An arginine stood out on a helical face otherwise rich in alanine and leucine. That face belonged to the target, a response regulatory domain-containing protein from Alphaproteobacteria, and the binder was a 115-residue nanobody. All structures and outcomes here reflect what a structure prediction model made of the interface, and none was measured in a laboratory.

Target: MTVLGQTTESNTAPIATVLIVEDEALVREVTGIEFEEAGFRVVVAGDGTEALAKLAADASIDLLFTDISLPGGIDGWTIALRARALRPTLPVIYATGYSPDAIKLVPGARFYKKPYLPTTIIAAARELIAASGDVARTAAG

Starting nanobody: QVQLQESGGGLVQPGGSLRLSCAASGSIASMAAMGWYRQPPGKQREWVATIFADGDTYYADSVKGRFAISRDNAKNTVYLQMNDLKPEDTAVYYCNAVRDRSRSWGQGTQVTVSS

Structure prediction before any mutation:
């Protein structure tokens, strides 16, 4: 088959899709731009209910990047647990402005304190995507 | 891939109730989650409710306290009980099913809330 190893996908195809969960609109927008410039497709959520709704609706989400403290009673710990219930190997990066009292990380997740460098988060995202074995949807089966 | 068929929509007055059903062509017990979404006239599809395999439920703020999602694994059916209906609940309601990287969607059922 001529498709063997010779994809015709556009060079502008995103390397992965990230869900960014951040309650502050400006931070959410800036973080989204950083990921877009790095070649990601970005989906955003401002709280935990929106995040869970998008995870349940959008099978293309490859990575969760979530703040831990969020309004509305659903924190980043819960979002990650539910994301892993939907997709057990989903890569997760947590970010927070405080030191948590207890570690609740899902297996293999990364944890970063604010302020963080966008380049550090992007590098972690790329490492997690590569390690997961999930490539663009055009990967040979 | 499971096929989903919604039913139970219709015309109802404000303050009324409807119960939507979503029948699956296969076992829903193996689904990580089932949910309801709706598309109001002229708007994008929006989330309504989700029920996870362990029975935990989550709702959009606009429907909390009025809507209840439930599942009957023996009948392979998910329900949405809608009480105290309002004109802004008017939409086509869609059921979905979630398994790993798969999302299945129904064809939708129309709910119209009008006096």
């Amino acid at each position: 088959m001529t498709v063997l190893g010779q994809t015709t996908e556009s060079n502008t195809a995103p390397i992965a899709t990230v869900l960014i969960v951040e309650d502050e609109a400006l931070v959410r927008e800036v973080t989204g731009i950083e990921f877009e410039e790095a070649g990601f497709r970005v989906v955003v959520a401002g709280d935990g209910t929106e995040a869970l709704a998008k995870l349940a609706a959008d099978a293309s989400i490859d990575l969760l990047f979530t703040d831990i403290s969020l309004p509305g009673g659903i924190d980043g710990w819960t979002i990650a647990l539910r994301a892993r219930a939907l997709r057990p190997t989903l890569p997760v990066i947590y970010a927070t402005g405080y030191s948590p009292d207890a570690i609740k990380l899902v297996p293999g997740a990364r944890f970063y304190k604010k302020p963080y460098l966008p380049t550090t988060i992007i590098a972690a995202a790329r490492e997690l995507i590569a390690a997961s074995g999930d490539v663009a949807r055009t990967a040979a089966g | 891939q499971v096929q989903l068929q919604e039913s139970g929509g219709g015309l109802v007055q404000p303050g009324g109730s409807l119960r939507l059903s979503c029948a699956a062509s296969g076992s829903i017990a193996s689904m990580a989650a089932m949910g309801w979404y709706r598309q109001p006239p002229g708007k994008q599809r929006e989330w309504v409710a989700t029920i996870f395999a362990d029975g935990d439920t989550y709702y959009a703020d606009s429907v909390k306290g009025r809507f209840a999602i439930s599942r009957d694994n023996a009948k392979n059916t998910v329900y949405l009980q809608m009480n105290d209906l309002k004109p802004e609940d008017t939409a086509v309601y869609y059921c979905n099913a979630v398994r790993d990287r798969s999302r299945s969607w129904g064809q939708g059922t129309q709910v119209t809330v009008s006096s």

Numbering ran sequentially along each chain, not by an antibody scheme. The nanobody's CDR2 met the target's Arg82, while CDR3 lay along target Leu55 to Ala59 and reached Leu86. Framework residues Tyr37, Trp47 and Trp105 covered target Thr49, Ala53 and Ala57. Every replacement was in the nanobody, and each mutant was built from and compared with the baseline, the best design up to that point.

The first mutant combined p.Phe52Asn, p.Val98Tyr and p.Ser102Gln. Phe52 in CDR2 had rested on target Arg82 and Leu86. In CDR3, Val98 had touched target Ala56 and Leu86, and Ser102 had grazed Ala59. If these replacements were made, the model predicted, binding would be far poorer. No reliable pose emerged. Losing the ring at 52 was a plausible cause, though it was not isolated.

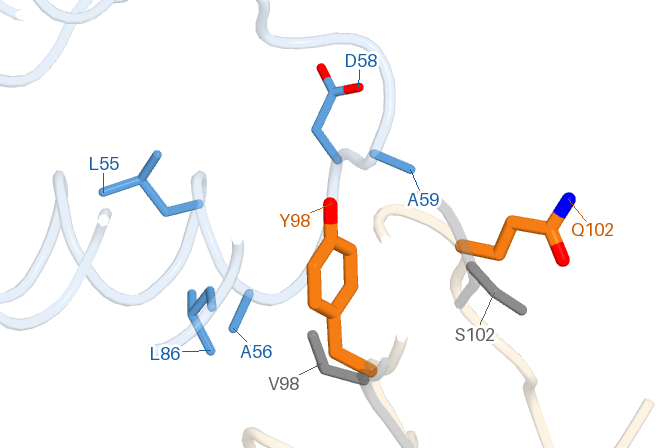
p.Val98Tyr and p.Ser102Gln overlaid on the baseline pose near target Ala56, Ala59 and Leu86, with old side chains gray, new ones orange and target residues blue. Here and below, any dashes link polar atoms that lie close in one sampled model; the text goes by what most predictions agree on, which may be fewer bonds.

Next came p.Arg103Leu in CDR3. The arginine had hydrogen-bonded to the backbone of target Leu55 and Ala56 and lain against Ala56, Ala57 and Ala59. The binder with this replacement was a stronger predicted hit and became the baseline. Leucine gave up the hydrogen bonds but kept target Ala57 and Ala59, while binder Arg101 left target Arg87 and bonded to the Ala59 backbone. The alanine patch probably suited a nonpolar side chain, which is cheaper to bury than a charge.

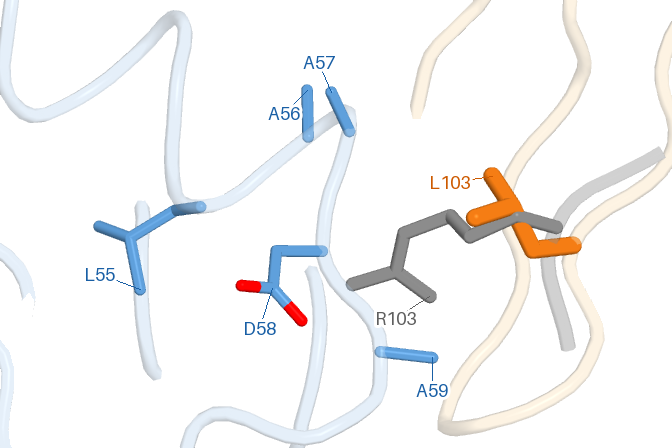
p.Arg103Leu beside target Leu55 to Ala59.

Then p.Met34Thr, p.Phe52Tyr and p.Leu103Ile were combined. Met34 in CDR1 had no lasting target contact, Phe52 lay on target Arg82 and Leu86, and Leu103 on Ala57 and Ala59. The computed verdict was a gain, and all three were carried forward. Thr34 stayed clear of the target, Tyr52 kept the ring's partners, and Ile103 added target Asp58. Isoleucine may have fitted that loop more closely, but credit could not be assigned.

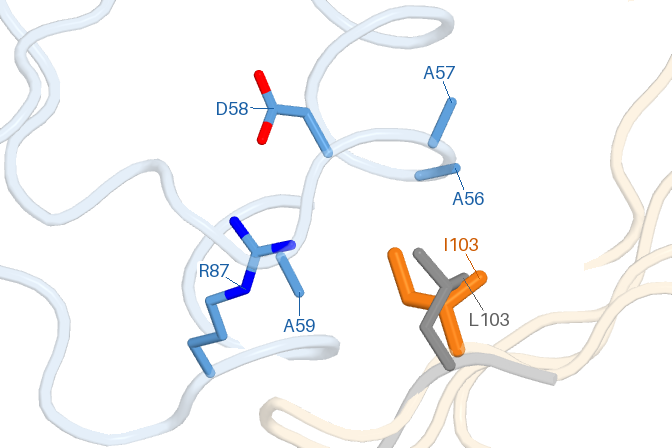
p.Leu103Ile beside target Ala57, Asp58 and Ala59.

In CDR1, p.Ala32Val enlarged a residue that sat against target Leu86. According to the prediction, this made the binder much worse at holding the target. Valine kept target Leu86 and also reached Ala85, so the contacts did not explain the loss. A branched side chain may have crowded a space sized for a methyl group.

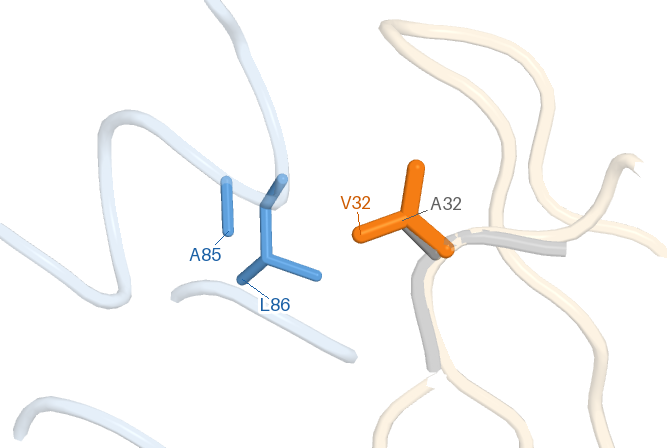
p.Ala32Val beside target Ala85 and Leu86.

Another mutant carried p.Ala33Val, p.Tyr52Glu and p.Asp56His. Ala33 in CDR1 had brushed target Leu86, Tyr52 had covered Arg82 and Leu86, and Asp56 in CDR2 had lain against Arg82 in a salt bridge. Against the target, this variant was predicted to perform far worse than the baseline, and its placement was uncertain. Glutamate might pair with an arginine, but it was probably a poor cover for a leucine. The other replacements could also have contributed.

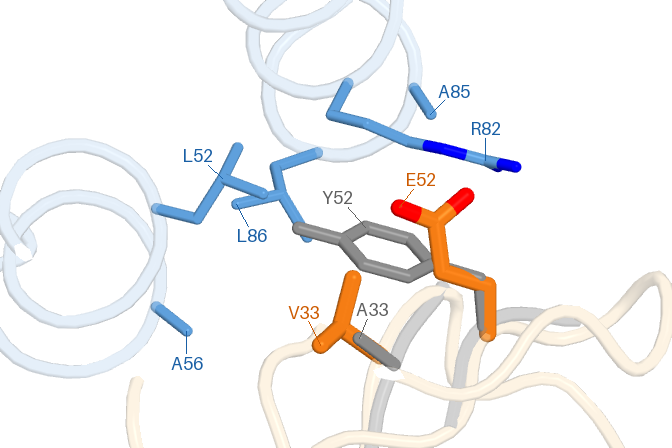
p.Tyr52Glu and p.Ala33Val overlaid on the baseline pose near target Arg82, Ala85 and Leu86.

The replacement p.Arg101Lys altered a CDR3 residue that bonded to the backbone of target Ala59 and formed a salt bridge with Asp62. With it, predicted binding was comparable, and the baseline stood. Lysine reproduced both interactions, suggesting that a long, positively charged side chain sufficed here.

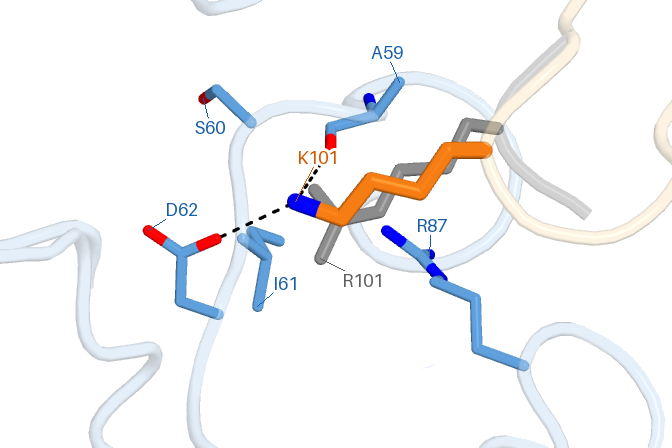
p.Arg101Lys near target Ala59, Asp62 and Arg87.

Within CDR3, p.Asn96Asp, p.Val98Ile and p.Arg99Lys were made together. Asn96 had hydrogen-bonded to the backbone of target Ala56, Val98 had touched Ala56 and Leu86, and Arg99 had skimmed Leu86. This binder was a much weaker predicted hit, with no dependable pose. Aspartate lacks asparagine's amide donor and would be repelled by a backbone carbonyl, which offered one unconfirmed explanation.

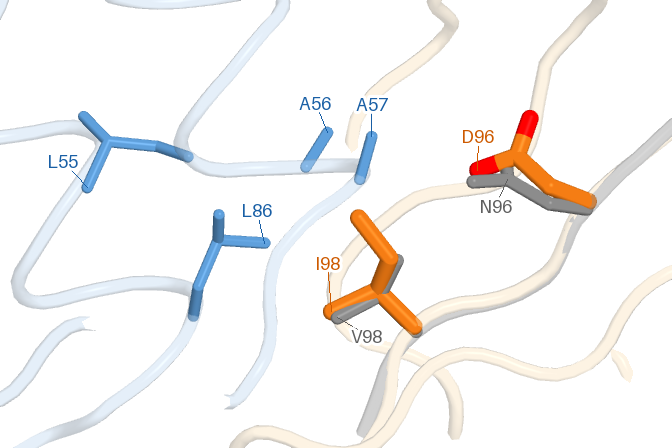
p.Val98Ile and p.Asn96Asp overlaid on the baseline pose near target Ala56, Ala57 and Leu86.

With p.Tyr52Trp, the ring lying on target Arg82 and Leu86 grew larger. The computed verdict was a loss. Tryptophan kept those partners and reached target Leu52, but binder Asp56 no longer packed against target Arg82. The bulkier ring may have disturbed its neighbours more than the added contact repaid.

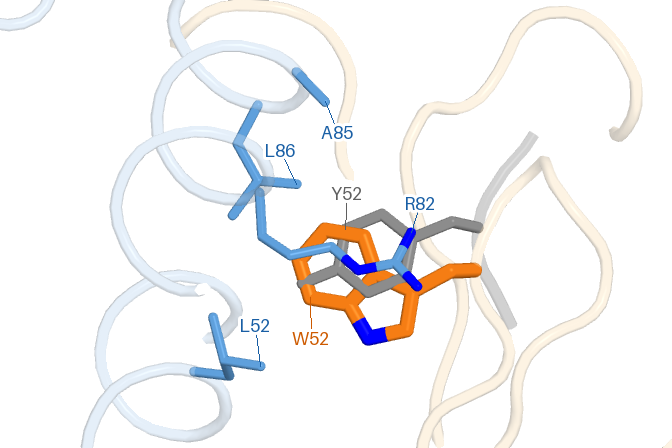
p.Tyr52Trp among target Leu52, Arg82, Ala85 and Leu86.

In CDR2, p.Asp54Asn and p.Asp56Gln were joined by p.Tyr59Trp. Both aspartates had formed salt bridges with target Arg82, while Tyr59 had only brushed Thr49. The prediction had this binder holding the target far less well, and could not place it reliably. Neutral amides left the arginine without either charge partner, a likely cause, although the tryptophan was not tested separately.

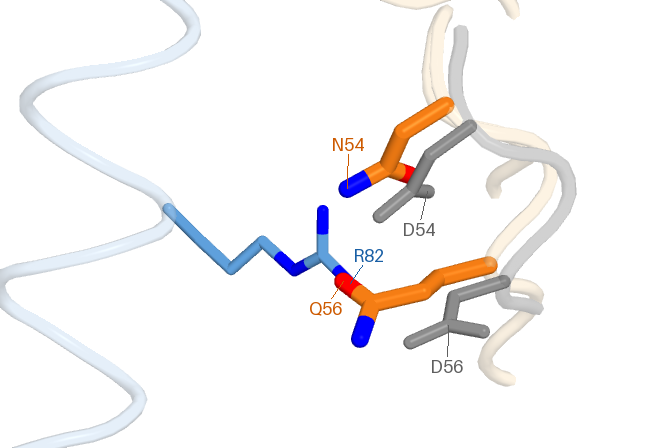
p.Asp54Asn and p.Asp56Gln overlaid on the baseline pose beside target Arg82.

The next set was p.Tyr52Leu, p.Tyr58Trp and p.Ile103Arg. Tyr52 had covered target Arg82 and Leu86, and Ile103 had lined Ala57 to Ala59. Tyr58 in CDR2 had lain on target Leu52, Ile74 and Arg82, hydrogen-bonding to the arginine. This variant was expected to perform far worse than the baseline, and no convincing pose was found. Arginine at 103 had already fared worse than leucine, but either change to the rings could have added to the damage.

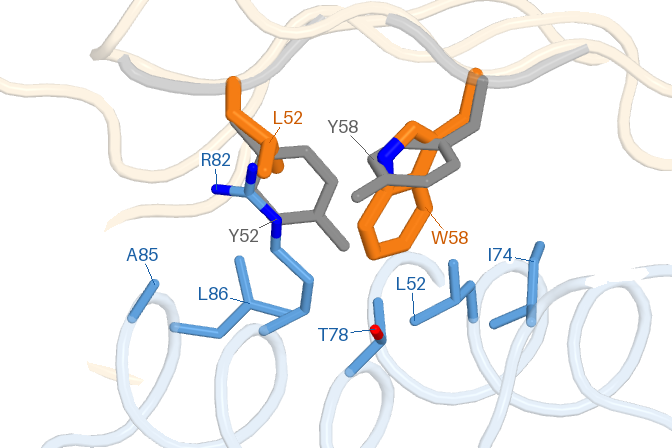
p.Tyr58Trp and p.Tyr52Leu overlaid on the baseline pose near target Leu52, Ile74, Arg82 and Leu86.

A further mutant combined p.Tyr58Leu, p.Tyr59Phe and p.Asn96Ile. Tyr58 had spanned target Leu52, Ile74 and Arg82, Tyr59 had grazed Thr49, and Asn96 had bonded to the Ala56 backbone. If all three were made, predicted binding was far poorer, with the pose left in doubt. Neither Leu58 nor Ile96 in the binder could make its predecessor's side-chain hydrogen bond, and either loss may have mattered.

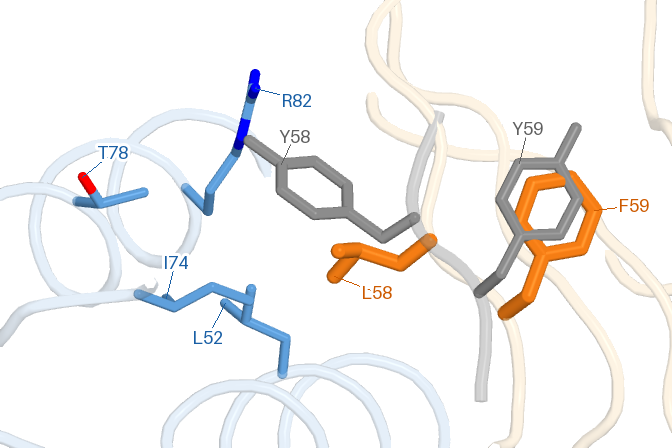
p.Tyr58Leu and p.Tyr59Phe near target Leu52, Ile74, Thr78 and Arg82.

Then came p.Asp54Lys, p.Arg101Lys and p.Ile103Glu. Asp54 had paired with target Arg82, Arg101 had engaged Ala59 and Asp62, and Ile103 had lain along Ala57 to Ala59. The binder was a far weaker predicted hit and lacked a trustworthy pose. Lysine at 101 had been neutral alone, so suspicion fell on the others. One would have set a positive charge against target Arg82, and the other a negative charge beside target Asp58.

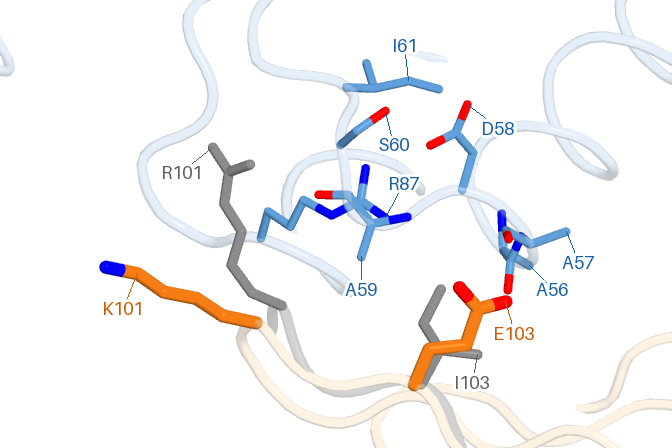
p.Arg101Lys and p.Ile103Glu overlaid on the baseline pose near target Ala57, Asp58, Ala59 and Arg87.

On its own, p.Tyr52Leu exchanged the ring over target Arg82 and Leu86 for an aliphatic side chain. The computed verdict was a large loss, and the model settled on no pose. Hydrophobicity alone appeared insufficient, perhaps because a flat ring can lie along an arginine while also covering a leucine. This replacement could by itself have accounted for the earlier mutant that contained it.

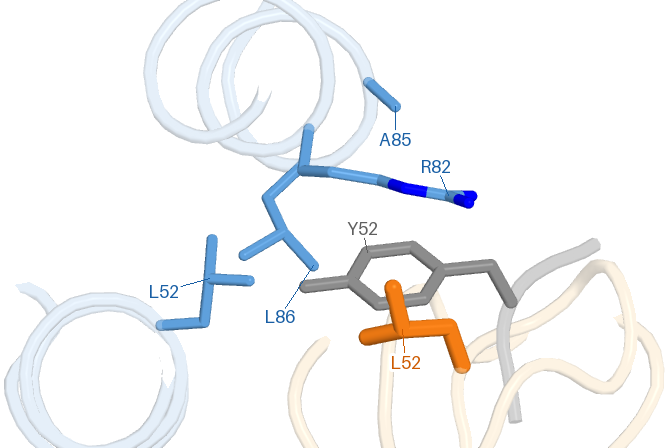
p.Tyr52Leu near target Arg82, Ala85 and Leu86.

Another mutant brought together p.Tyr58Arg, p.Tyr59Ile and p.Asp100Glu. Tyr58 had contacted target Leu52, Ile74 and Arg82, Tyr59 had skimmed Thr49, and Asp100 in CDR3 had shared a backbone-to-backbone hydrogen bond with Leu86. According to the prediction, the binder became much worse at holding the target. Arg58 retained only target Ile74, Ile59 made no lasting contact, and Glu100 merely brushed target Leu86 to Pro88. Binder Ile103 gained target Ala56, but Tyr52 lost Leu86. A positive charge replacing a ring beside target Arg82 seemed the likeliest cause.

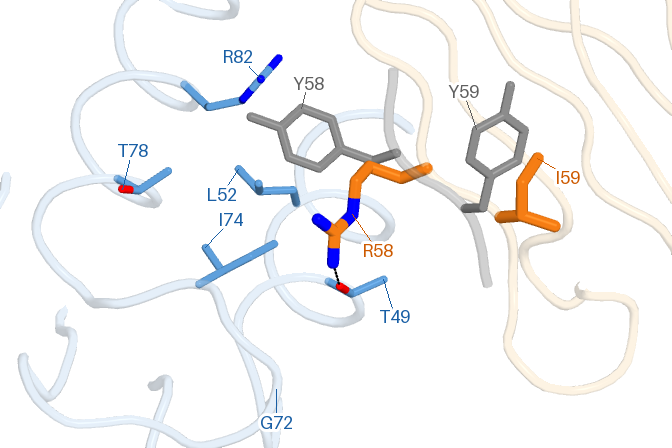
p.Tyr58Arg and p.Tyr59Ile near target Thr49, Leu52, Ile74 and Arg82.

The replacements p.Tyr52Phe, p.Val98Tyr and p.Asp100Gly followed. Tyr52 had rested on target Arg82 and Leu86, Val98 on Ala56 and Leu86, and Asp100 had bonded to the Leu86 backbone. This variant was predicted to outperform the baseline and replaced it. Phe52 added target Ala85, Tyr98 extended to target Ala59 and Arg87, and binder Arg101 bonded to the backbone of target Asp134. Gly100 only grazed the target, binder Asp56 lost its grip on target Arg82, and Tyr58 lost its hydrogen bond there. Broader packing may have outweighed these polar losses, perhaps with glycine letting CDR3 adjust, though no replacement was isolated. Tyr98 had also been in the first mutant, so it was evidently tolerable in at least some company.

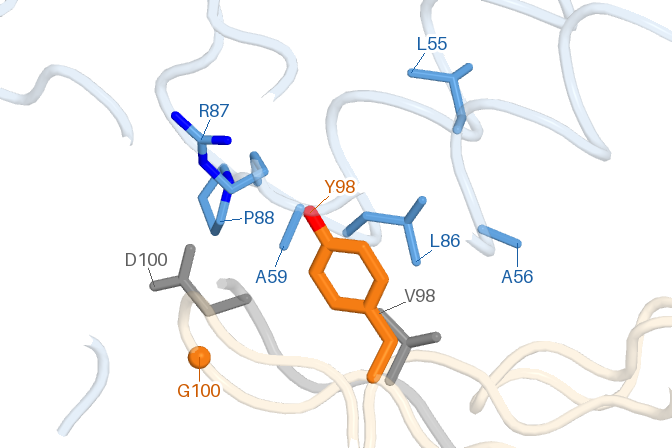
p.Val98Tyr and p.Asp100Gly near target Ala56, Ala59, Leu86 and Arg87.

Next were p.Ile28Leu, p.Asp56Glu and p.Ile103Leu. Ile28 in CDR1 had no steady partner, Asp56 now only brushed target Arg82, and Ile103 lined Ala57 to Ala59. With these, predicted binding was comparable, and none was kept. Leu28 and Glu56 behaved like their predecessors. Leu103 lost target Ala59, while binder Arg101 regained its salt bridge with target Asp62 and its packing on Arg87. Either leucine or isoleucine seemed to serve at 103.

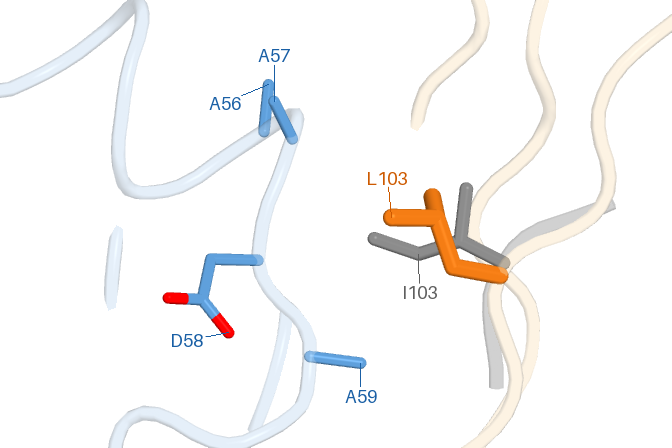
p.Ile103Leu beside target Ala56 to Ala59.

A mutant with p.Tyr58Asp, p.Tyr98Lys and p.Ser102Gln was also built. Tyr58 had covered target Leu52, Ile74, Thr78 and Arg82, Tyr98 had spanned Ala56, Ala59, Leu86 and Arg87, and Ser102 had grazed Ala59. This binder was a far weaker predicted hit and could not be placed with confidence. Charged side chains were probably poor substitutes for rings on largely nonpolar surfaces, and the lysine may also have been repelled by target Arg87.

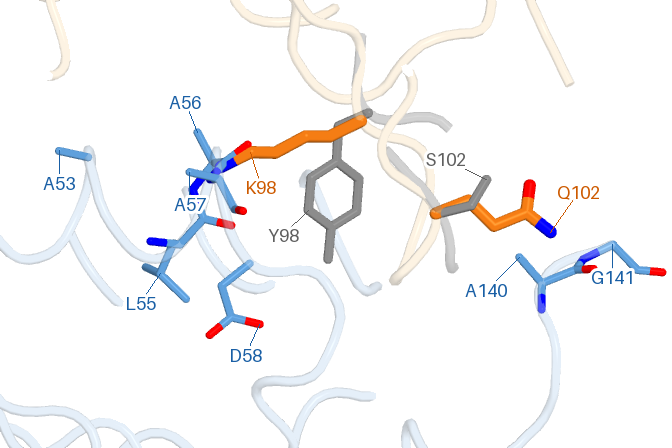
p.Tyr98Lys and p.Ser102Gln overlaid on the baseline pose near target Leu55 to Ala59.

Then p.Tyr58His, p.Arg101Ile and p.Ile103Thr were combined. Tyr58 had lain across target Leu52, Ile74, Thr78 and Arg82, and Ile103 along Ala57 to Ala59. Arg101, though close to the like charge of target Arg87, had formed a salt bridge with Asp134 and bonded to the backbone of Asp134 and Val135. The computed verdict was a large loss, without a credible pose. Removing that charge and shrinking the side chains at 58 and 103 could each have contributed.

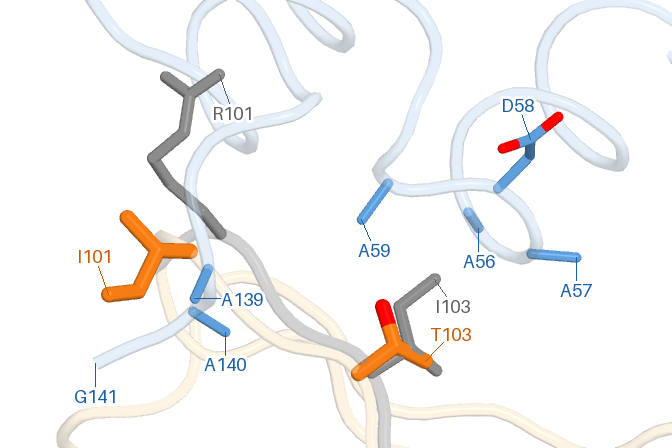
p.Arg101Ile and p.Ile103Thr overlaid on the baseline pose near target Ala56 to Ala59 and Ala139 to Gly141.

The best design overall was the mutant that introduced p.Tyr52Phe, p.Val98Tyr and p.Asp100Gly. Relative to the start it carried p.Met34Thr, p.Val98Tyr, p.Asp100Gly and p.Arg103Ile, with position 52 back at phenylalanine. Its interface was confidently modelled, and its predicted binding was far better than the starting nanobody's.

Final nanobody: QVQLQESGGGLVQPGGSLRLSCAASGSIASMAATGWYRQPPGKQREWVATIFADGDTYYADSVKGRFAISRDNAKNTVYLQMNDLKPEDTAVYYCNAYRGRSISWGQGTQVTVSS

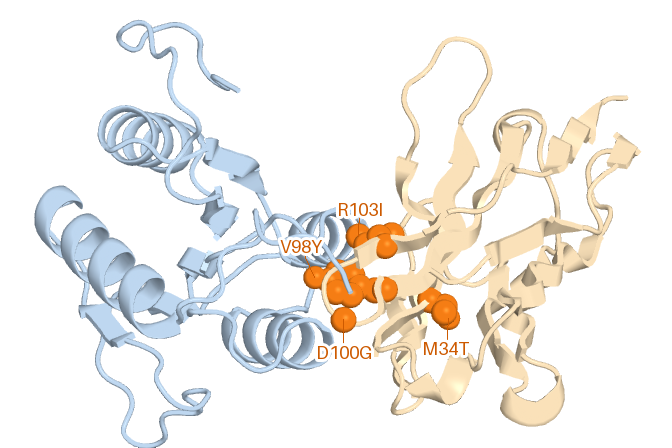
The whole final complex, with the target pale blue, the binder pale orange and side chains that differ from the start as orange spheres.

Around target Arg82 and Leu86, the predictions favored phenylalanine or tyrosine at binder position 52, a small alanine at 32 and an aspartate at 54 to pair with the arginine. Tyr58 covered target Leu52 and Ile74, and every mutant replacing it fared far worse, though always alongside other changes. Along target Ala56 to Ala59, they favored leucine or isoleucine at 103, with the best design also using Asn96 as a backbone partner and Tyr98 to reach across to Leu86 and Arg87. Position 101 suited a positive charge near target Asp62 or Asp134, while framework Tyr37, Trp47 and Trp105 stayed in contact without being varied. The clearest things to avoid were leucine or tryptophan at 52, valine at 32 and arginine at 103. On the weaker evidence of combined replacements, the predictions also disfavored removing the acidic partners of target Arg82 together or putting charges where rings covered nonpolar surface.